# Minibinder edits against a DUF2202 domain-containing protein from Myxococcia

The binder covered a mostly helical face of this DUF2202 domain-containing protein, where a strip of alanines and isoleucines lay between charged side chains. The 63-residue minibinder met it with its second and third helices and the loop joining them.

Target sequence: MNTTHFRMFGLILLGGLWFTVSACGSPGTLTQEVQEAMKEALLDEYKAEATYNKIIAKFGPTDPFSNIMGAETKHSTSLEKMYDTYQLTPPDNPYKDDDSSLPDFASVKEACEGGVQAEIANIAIYDRWLKMELPDNIKTVFTSLRDASRDKHLPAFQKCAK

Starting binder: SLAAILEALEQLAGQLTDAENAERFEEYAQLVFQNRGEKPTPEERAAFNQLAERYMKYMEENQ

Backbone model:
Amino acid sequence: MNTTHFRMFGLILLGGLWFTVSACGSPGTLTQEVQEAMKEALLDEYKAEATYNKIIAKFGPTDPFSNIMGAETKHSTSLEKMYDTYQLTPPDNPYKDDDSSLPDFASVKEACEGGVQAEIANIAIYDRWLKMELPDNIKTVFTSLRDASRDKHLPAFQKCAK
Amino acid sequence: SLAAILEALEQLAGQLTDAENAERFEEYAQLVFQNRGEKPTPEERAAFNQLAERYMKYMEENQ
């Protein structure tokens, strides 16, 4: 039954293909645009976790990195749950065993300055994504992640960047 | 690259209203997001912080 759906597509064909039409759109179906936003969000949470681990390995378990890393795990878990909800497979974590592409900060202060910039960029990209038409569950998760960056993470990094 | 993003934002910021600047910053946020691993120069960091402060102030005032 589900296999039949994939043999009939969003393109208009005449003759022996019926539309079925047609149409593969339902309230539970994610657009490609939304799927790309979910992927970028999840990969960024993976990158943040790995970056904080790299910082902690170099400088020890310092605030705010130790505290914020737990939040990043909750964020990646929330995003992974949305993949499960839509019966999609999340991307692999490319930073799991390889952090060579991640920044090597010279000091905790420099790492905190990097955190300030990263959280402001994060707020801005979620503000843009939240202007898309989103299913309610995704909108709730994206709003929660944006608010965590604005209300918790950014102030914490600003404090340690002083 | 972060330098290219910041140069584009700086070039436009003096010519834009705060609302237009906020929309441009959001448009470039995805590129900044992809370059978060690169370490900016001190000059790039200062420029980003100035543009980001303008963005955040506007968003606070218009929530």

All structures and binding effects here were computed, not measured. Each mutant was built on, and compared with, the best design so far, called the baseline. Edited positions belong to the binder, and target residues are marked as such.

## 1. F25L and A29K

In helix 2, F25 rested on target I120 and A124, and A29 on target A124 and I125. It would seem that F25L with A29K left predicted affinity far lower. No reliable pose emerged. Either a smaller contact at 25 or a long, charged residue facing the nonpolar strip could have been responsible.

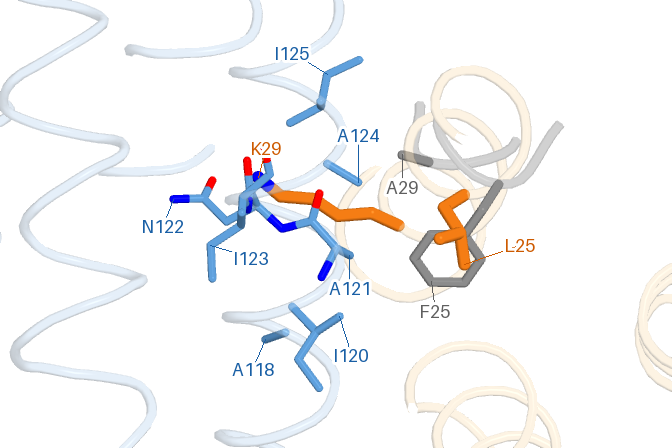
F25L and A29K overlaid on the baseline pose near target I120, A124 and I125, with old side chains gray, new ones orange and target residues blue. Throughout, dashed lines are the polar contacts of just the one model drawn; the text follows the consensus of the predictions, so the two can differ.

## 2. Y55D

Y55, in helix 3, lay against target A124 and hydrogen-bonded to target D127. After Y55D, the binder was predicted to bind far more loosely. Its placement became uncertain. Aspartate probably gave up the ring's packing while bringing negative charge toward target D127.

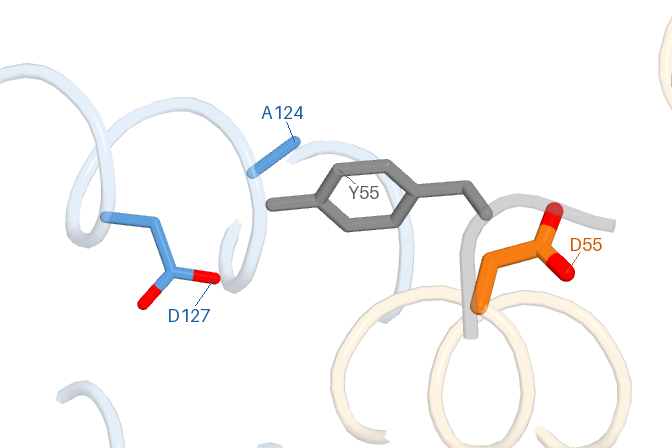
Y55D overlaid on the baseline pose beside target A124 and D127.

## 3. E26D and R36K

E26, in helix 2, touched target A124 and paired with target K131, close to the like-charged target D127. Loop residue R36 contacted target A118 and paired with target D44. For modelled binding, E26D with R36K was very harmful, leaving no dependable pose. Both edits kept their charge, so reach or geometry may have mattered.

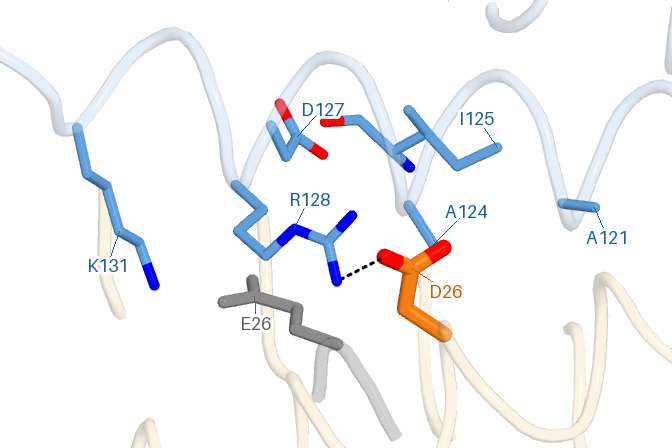
E26D near target A124, D127 and K131.

## 4. R36F and Y55V

R36F replaced the salt-bridge partner of target D44, and Y55V the hydrogen-bond partner of target D127. The pair appeared to leave computed affinity much lower, with no clear docking position. Neither new side chain could make those polar bonds, though their separate costs were unknown.

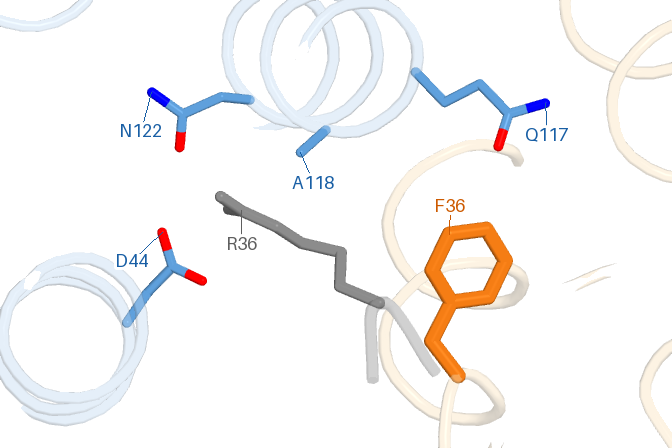
R36F overlaid on the baseline pose near target D44, Q117 and A118.

## 5. F25L

This mutant changed only F25, the ring over target I120 and A124. After F25L, the binder was expected to bind much more weakly, and it found no convincing pose. This edit was therefore enough to account for mutant 1. Leucine probably covered the shallow patch less well than a ring.

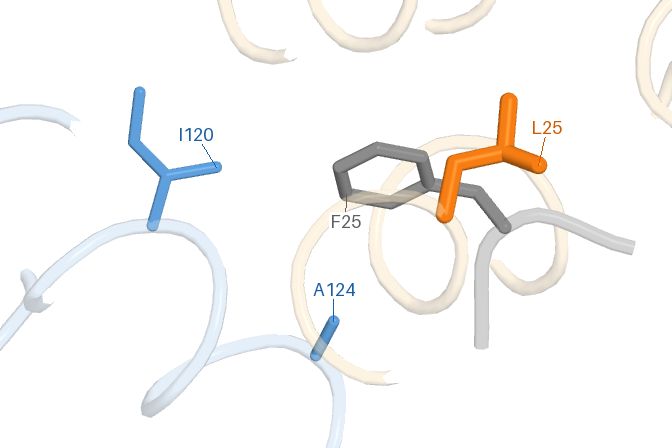
F25L overlaid on the baseline pose beside target I120 and A124.

## 6. F48N

F48, in helix 3, leaned on target Q117. For predicted binding, F48N was severely harmful. The complex could not be modelled reliably, perhaps because small, polar asparagine supplied too little packing surface.

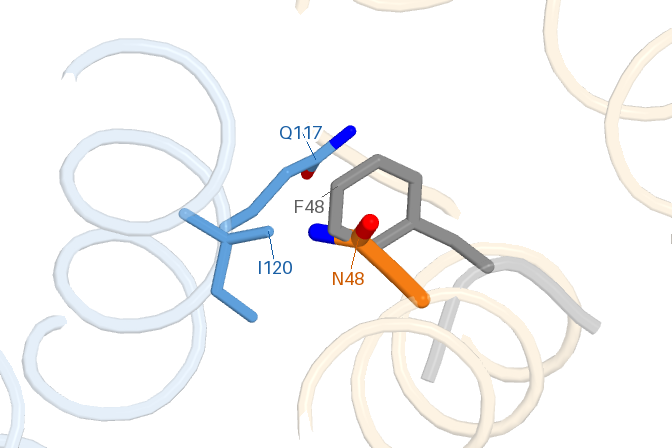
F48N beside target Q117 and I120.

## 7. Y55K

Y55K exchanged the tyrosine at target A124 and D127 for lysine. It would seem that this left modelled affinity far lower, without a settled pose. Lysine could in principle pair with aspartate, but a flexible chain apparently could not stand in for the phenol ring.

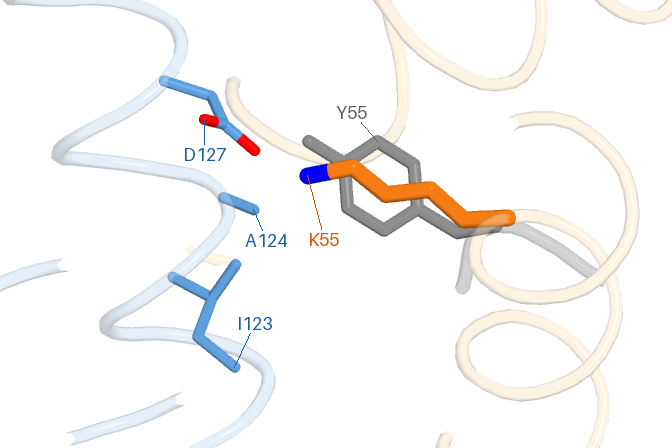
Y55K overlaid on the baseline pose near target I123, A124 and D127.

## 8. G37R and F48L

Loop residue G37 grazed target P103, while F48 lay on target Q117. After G37R and F48L, the binder was predicted to bind more loosely, and its pose was unresolved. Losing either glycine's flexibility or the flat ring might explain this.

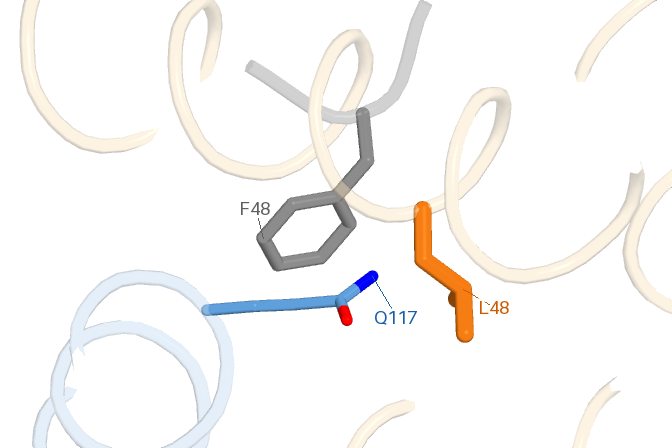
F48L beside target Q117.

## 9. F25M and E27N

F25 covered target I120 and A124, and its helix neighbor E27 only brushed target R128. For computed binding, F25M with E27N was very harmful. No trustworthy pose remained. This fitted a need for a ring at 25, although E27N may have contributed.

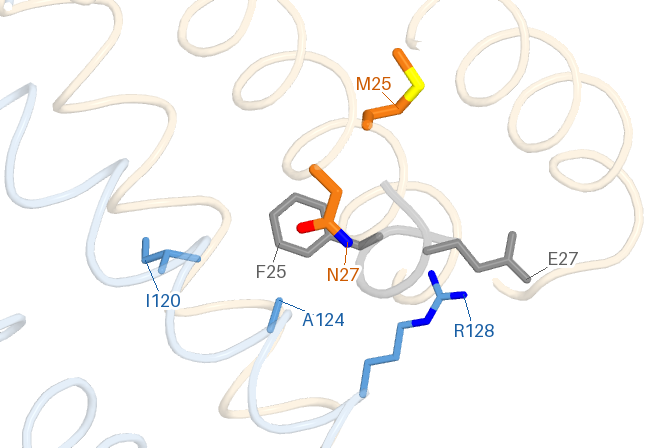
F25M and E27N overlaid on the baseline pose near target I120, A124 and R128.

## 10. E27P

E27 had only marginal contact with target R128. E27P seemed to leave predicted affinity much lower, with the binder's position undefined. So light a contact hardly explained the loss. More likely, proline disrupted helix 2, which carried several interface residues.

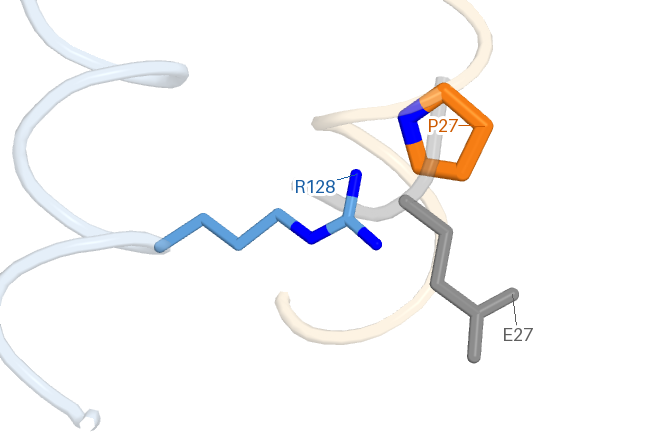
E27P near target R128.

## 11. F33Q

F33, late in helix 2, sat against target D44, A121, N122 and I125. After F33Q, the binder was predicted to bind tighter, and this mutant became the baseline.

Q33 still contacted target A121 and I125. It added hydrogen bonds to target N122 and the backbone of target A118, while its own backbone bonded to target K47. Binder K39 also reached target F105. An amide probably suited this partly polar spot better than a ring unable to satisfy nearby polar groups.

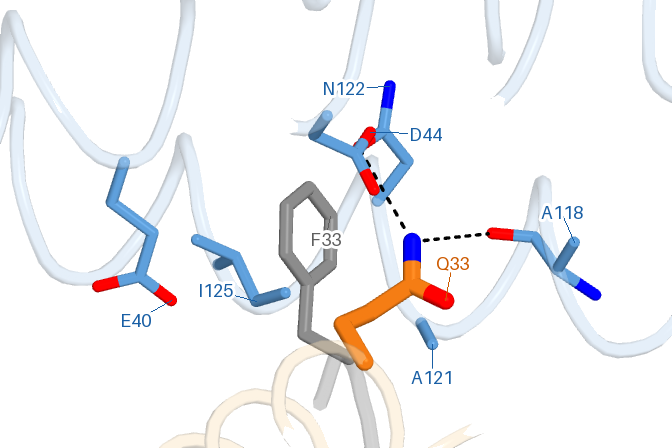
F33Q among target D44, A118, A121, N122 and I125.

## 12. Y55F

Y55F removed just the hydroxyl from the residue that touched target A124 and bonded to target D127. For modelled binding, the edit was highly damaging, and no credible pose was found. Since the ring remained, the hydrogen bond was probably important, consistent with the earlier substitutions here.

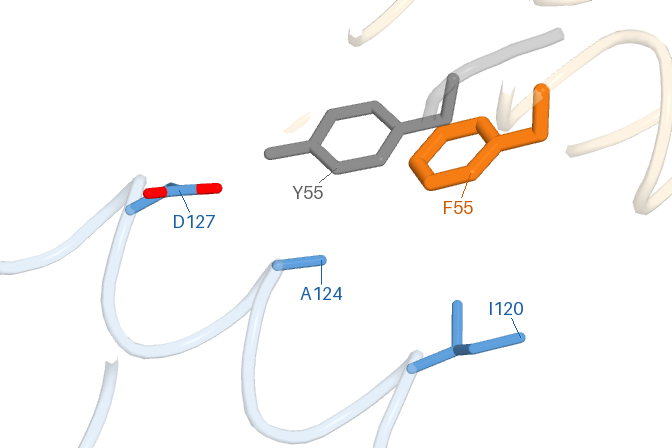
Y55F overlaid on the baseline pose near target I120, A124 and D127.

## 13. A29F and K39I

A29 now sat against target A121, and loop residue K39 lay on target F105 and paired with target E110. It would seem that A29F with K39I left computed affinity far lower. Docking became uncertain. Phenylalanine may have crowded the helix contact, and isoleucine could not keep the salt bridge.

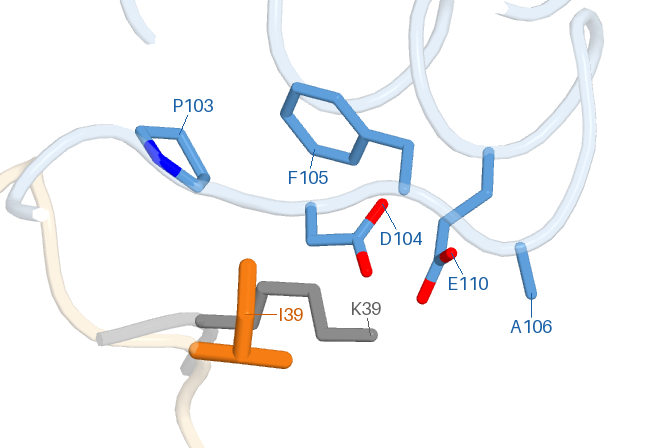
K39I overlaid on the baseline pose near target F105 and E110.

## 14. N21L and Q34R

Both positions lay in helix 2. N21 had no persistent target contact, and Q34 skimmed target E40 and K47. After N21L and Q34R, the binder was expected to bind tighter, and both edits entered the baseline.

R34 formed a salt bridge with target E40, and the backbone of binder N35 bonded to target K47. L21 stayed off the interface. The new charge pair was a plausible cause, but neither edit was tested alone.

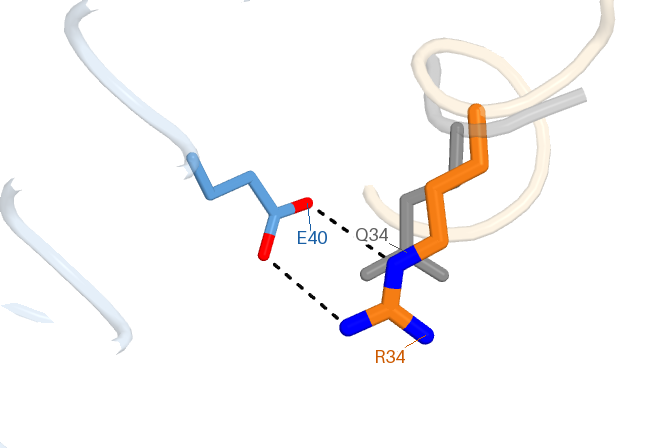
Q34R beside target E40.

## 15. P40S and F48H

Binder P40, in the loop, grazed target Q117, while F48 now covered target Q117, I120 and A121. For predicted binding, P40S with F48H was very harmful.

S40 hydrogen-bonded to target Q117 and H48 to that residue's backbone, but position 48 lost target A121. Binder Q33 also lost its contacts with target K47 and A121. The new bonds apparently could not offset reduced packing or a looser loop.

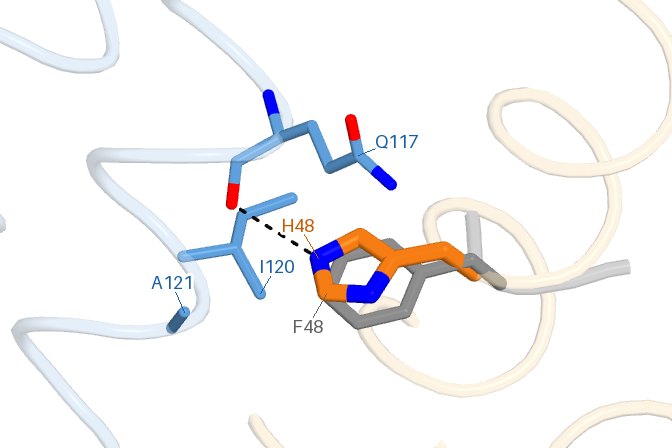
F48H beside target Q117, I120 and A121.

## 16. G37P and F48Y

G37 now shared a backbone hydrogen bond with target S101, and F48 lay over target Q117, I120 and A121. G37P with F48Y appeared to leave modelled affinity lower.

Y48 kept its packing on target Q117 and I120 and bonded to the target backbone. P37 made no lasting contact, and binder K39 lost target D104 and F105. Proline may have distorted the loop, though the added hydroxyl could also have been costly.

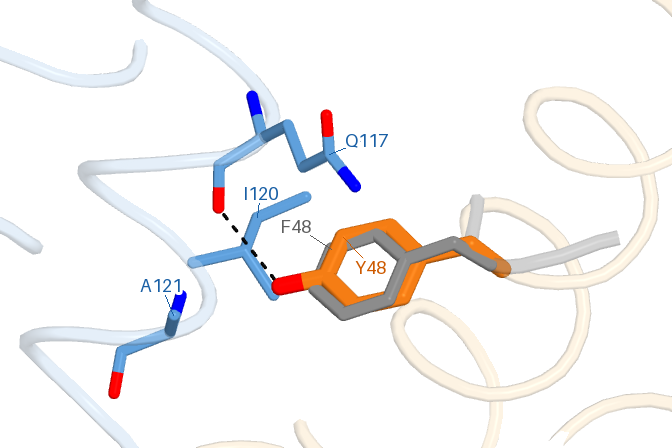
F48Y beside target Q117, I120 and A121.

## 17. A29V and Q30W

In helix 2, A29 touched target A121, and Q30 hydrogen-bonded to target E40 and R128. After A29V and Q30W, the binder was predicted to bind far more loosely.

V29 reached target A124, and W30 spread across target E36, E40, I125, R128 and W129. However, the pose shifted, breaking the salt bridge between binder R34 and target E40. The added bulk probably displaced the helix.

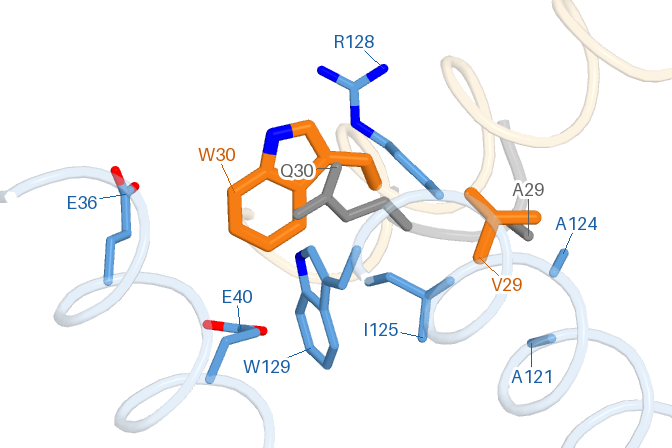
A29V and Q30W near target E40, A121, A124, R128 and W129.

## 18. Q30L

Q30L replaced only the amide bonded to target E40 and R128. For computed binding, the edit was about neutral, and it was not kept. L30 made only glancing contacts, but binder E27 paired with target R128 and binder A29 reached target I125. These gains may have balanced the lost hydrogen bonds.

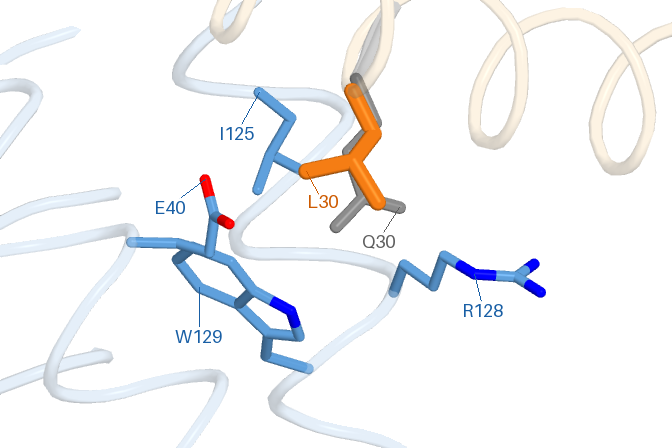
Q30L near target E40, I125, R128 and W129.

## 19. R36L and M56F

By now R36 only brushed target Y95 and S101, while M56, in helix 3, touched target I123. It would seem that R36L with M56F left predicted affinity higher, and both were kept.

L36 settled on target Q117 and A118, and F56 spanned target I120, I123 and L154. Binder Y55 also packed against target D127. Both edits plausibly extended nonpolar coverage, though their shares could not be separated.

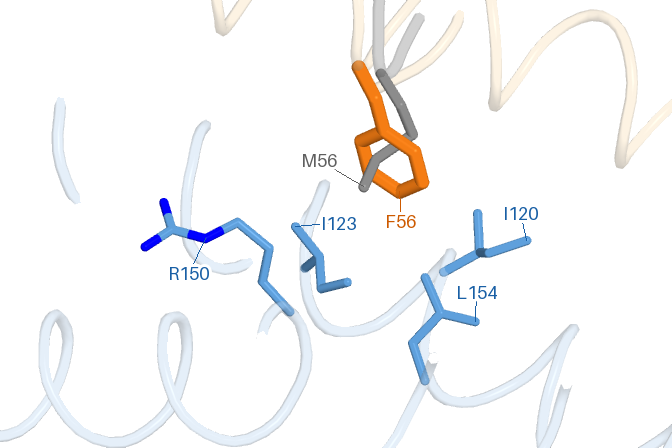
M56F beside target I120, I123 and L154.

## Final design

Mutant 19 was the best overall, carrying N21L, F33Q, Q34R, R36L and M56F. It was predicted to bind far better than the starting binder, with a confidently modelled interface.

Final binder: SLAAILEALEQLAGQLTDAELAERFEEYAQLVQRNLGEKPTPEERAAFNQLAERYFKYMEENQ

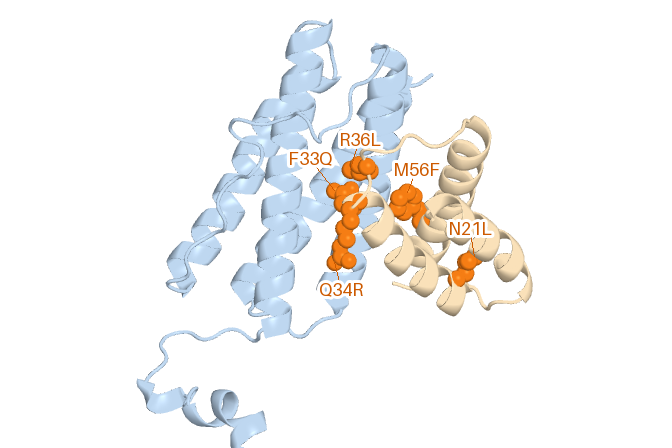
The final complex, with the target pale blue, the binder pale orange and side chains changed from the start as orange spheres.

## What the target wants

The predictions favored aromatic cover along the target helix from Q117 to D127. Binder F25 lay on target I120 and A124, binder F48 on target Q117 and I120, and binder Y55 offered its hydroxyl to target D127. Binder F56 and L36, introduced together, extended the nonpolar contact, while alanine at 29 fitted close against target A121.

Around this strip, the models favored glutamine at binder position 33, near target D44 and K47. The best design also paired binder E26, R34, K39 and R45 with target K131, E40, E110 and E113, respectively, though none of these salt bridges was tested in isolation.

The predictions argued against shrinking the rings at 25 and 48, removing the hydroxyl at 55, or putting proline in helix 2. Bulk at 29 and 30 and replacement of G37 also looked unfavorable, but only as parts of double mutants.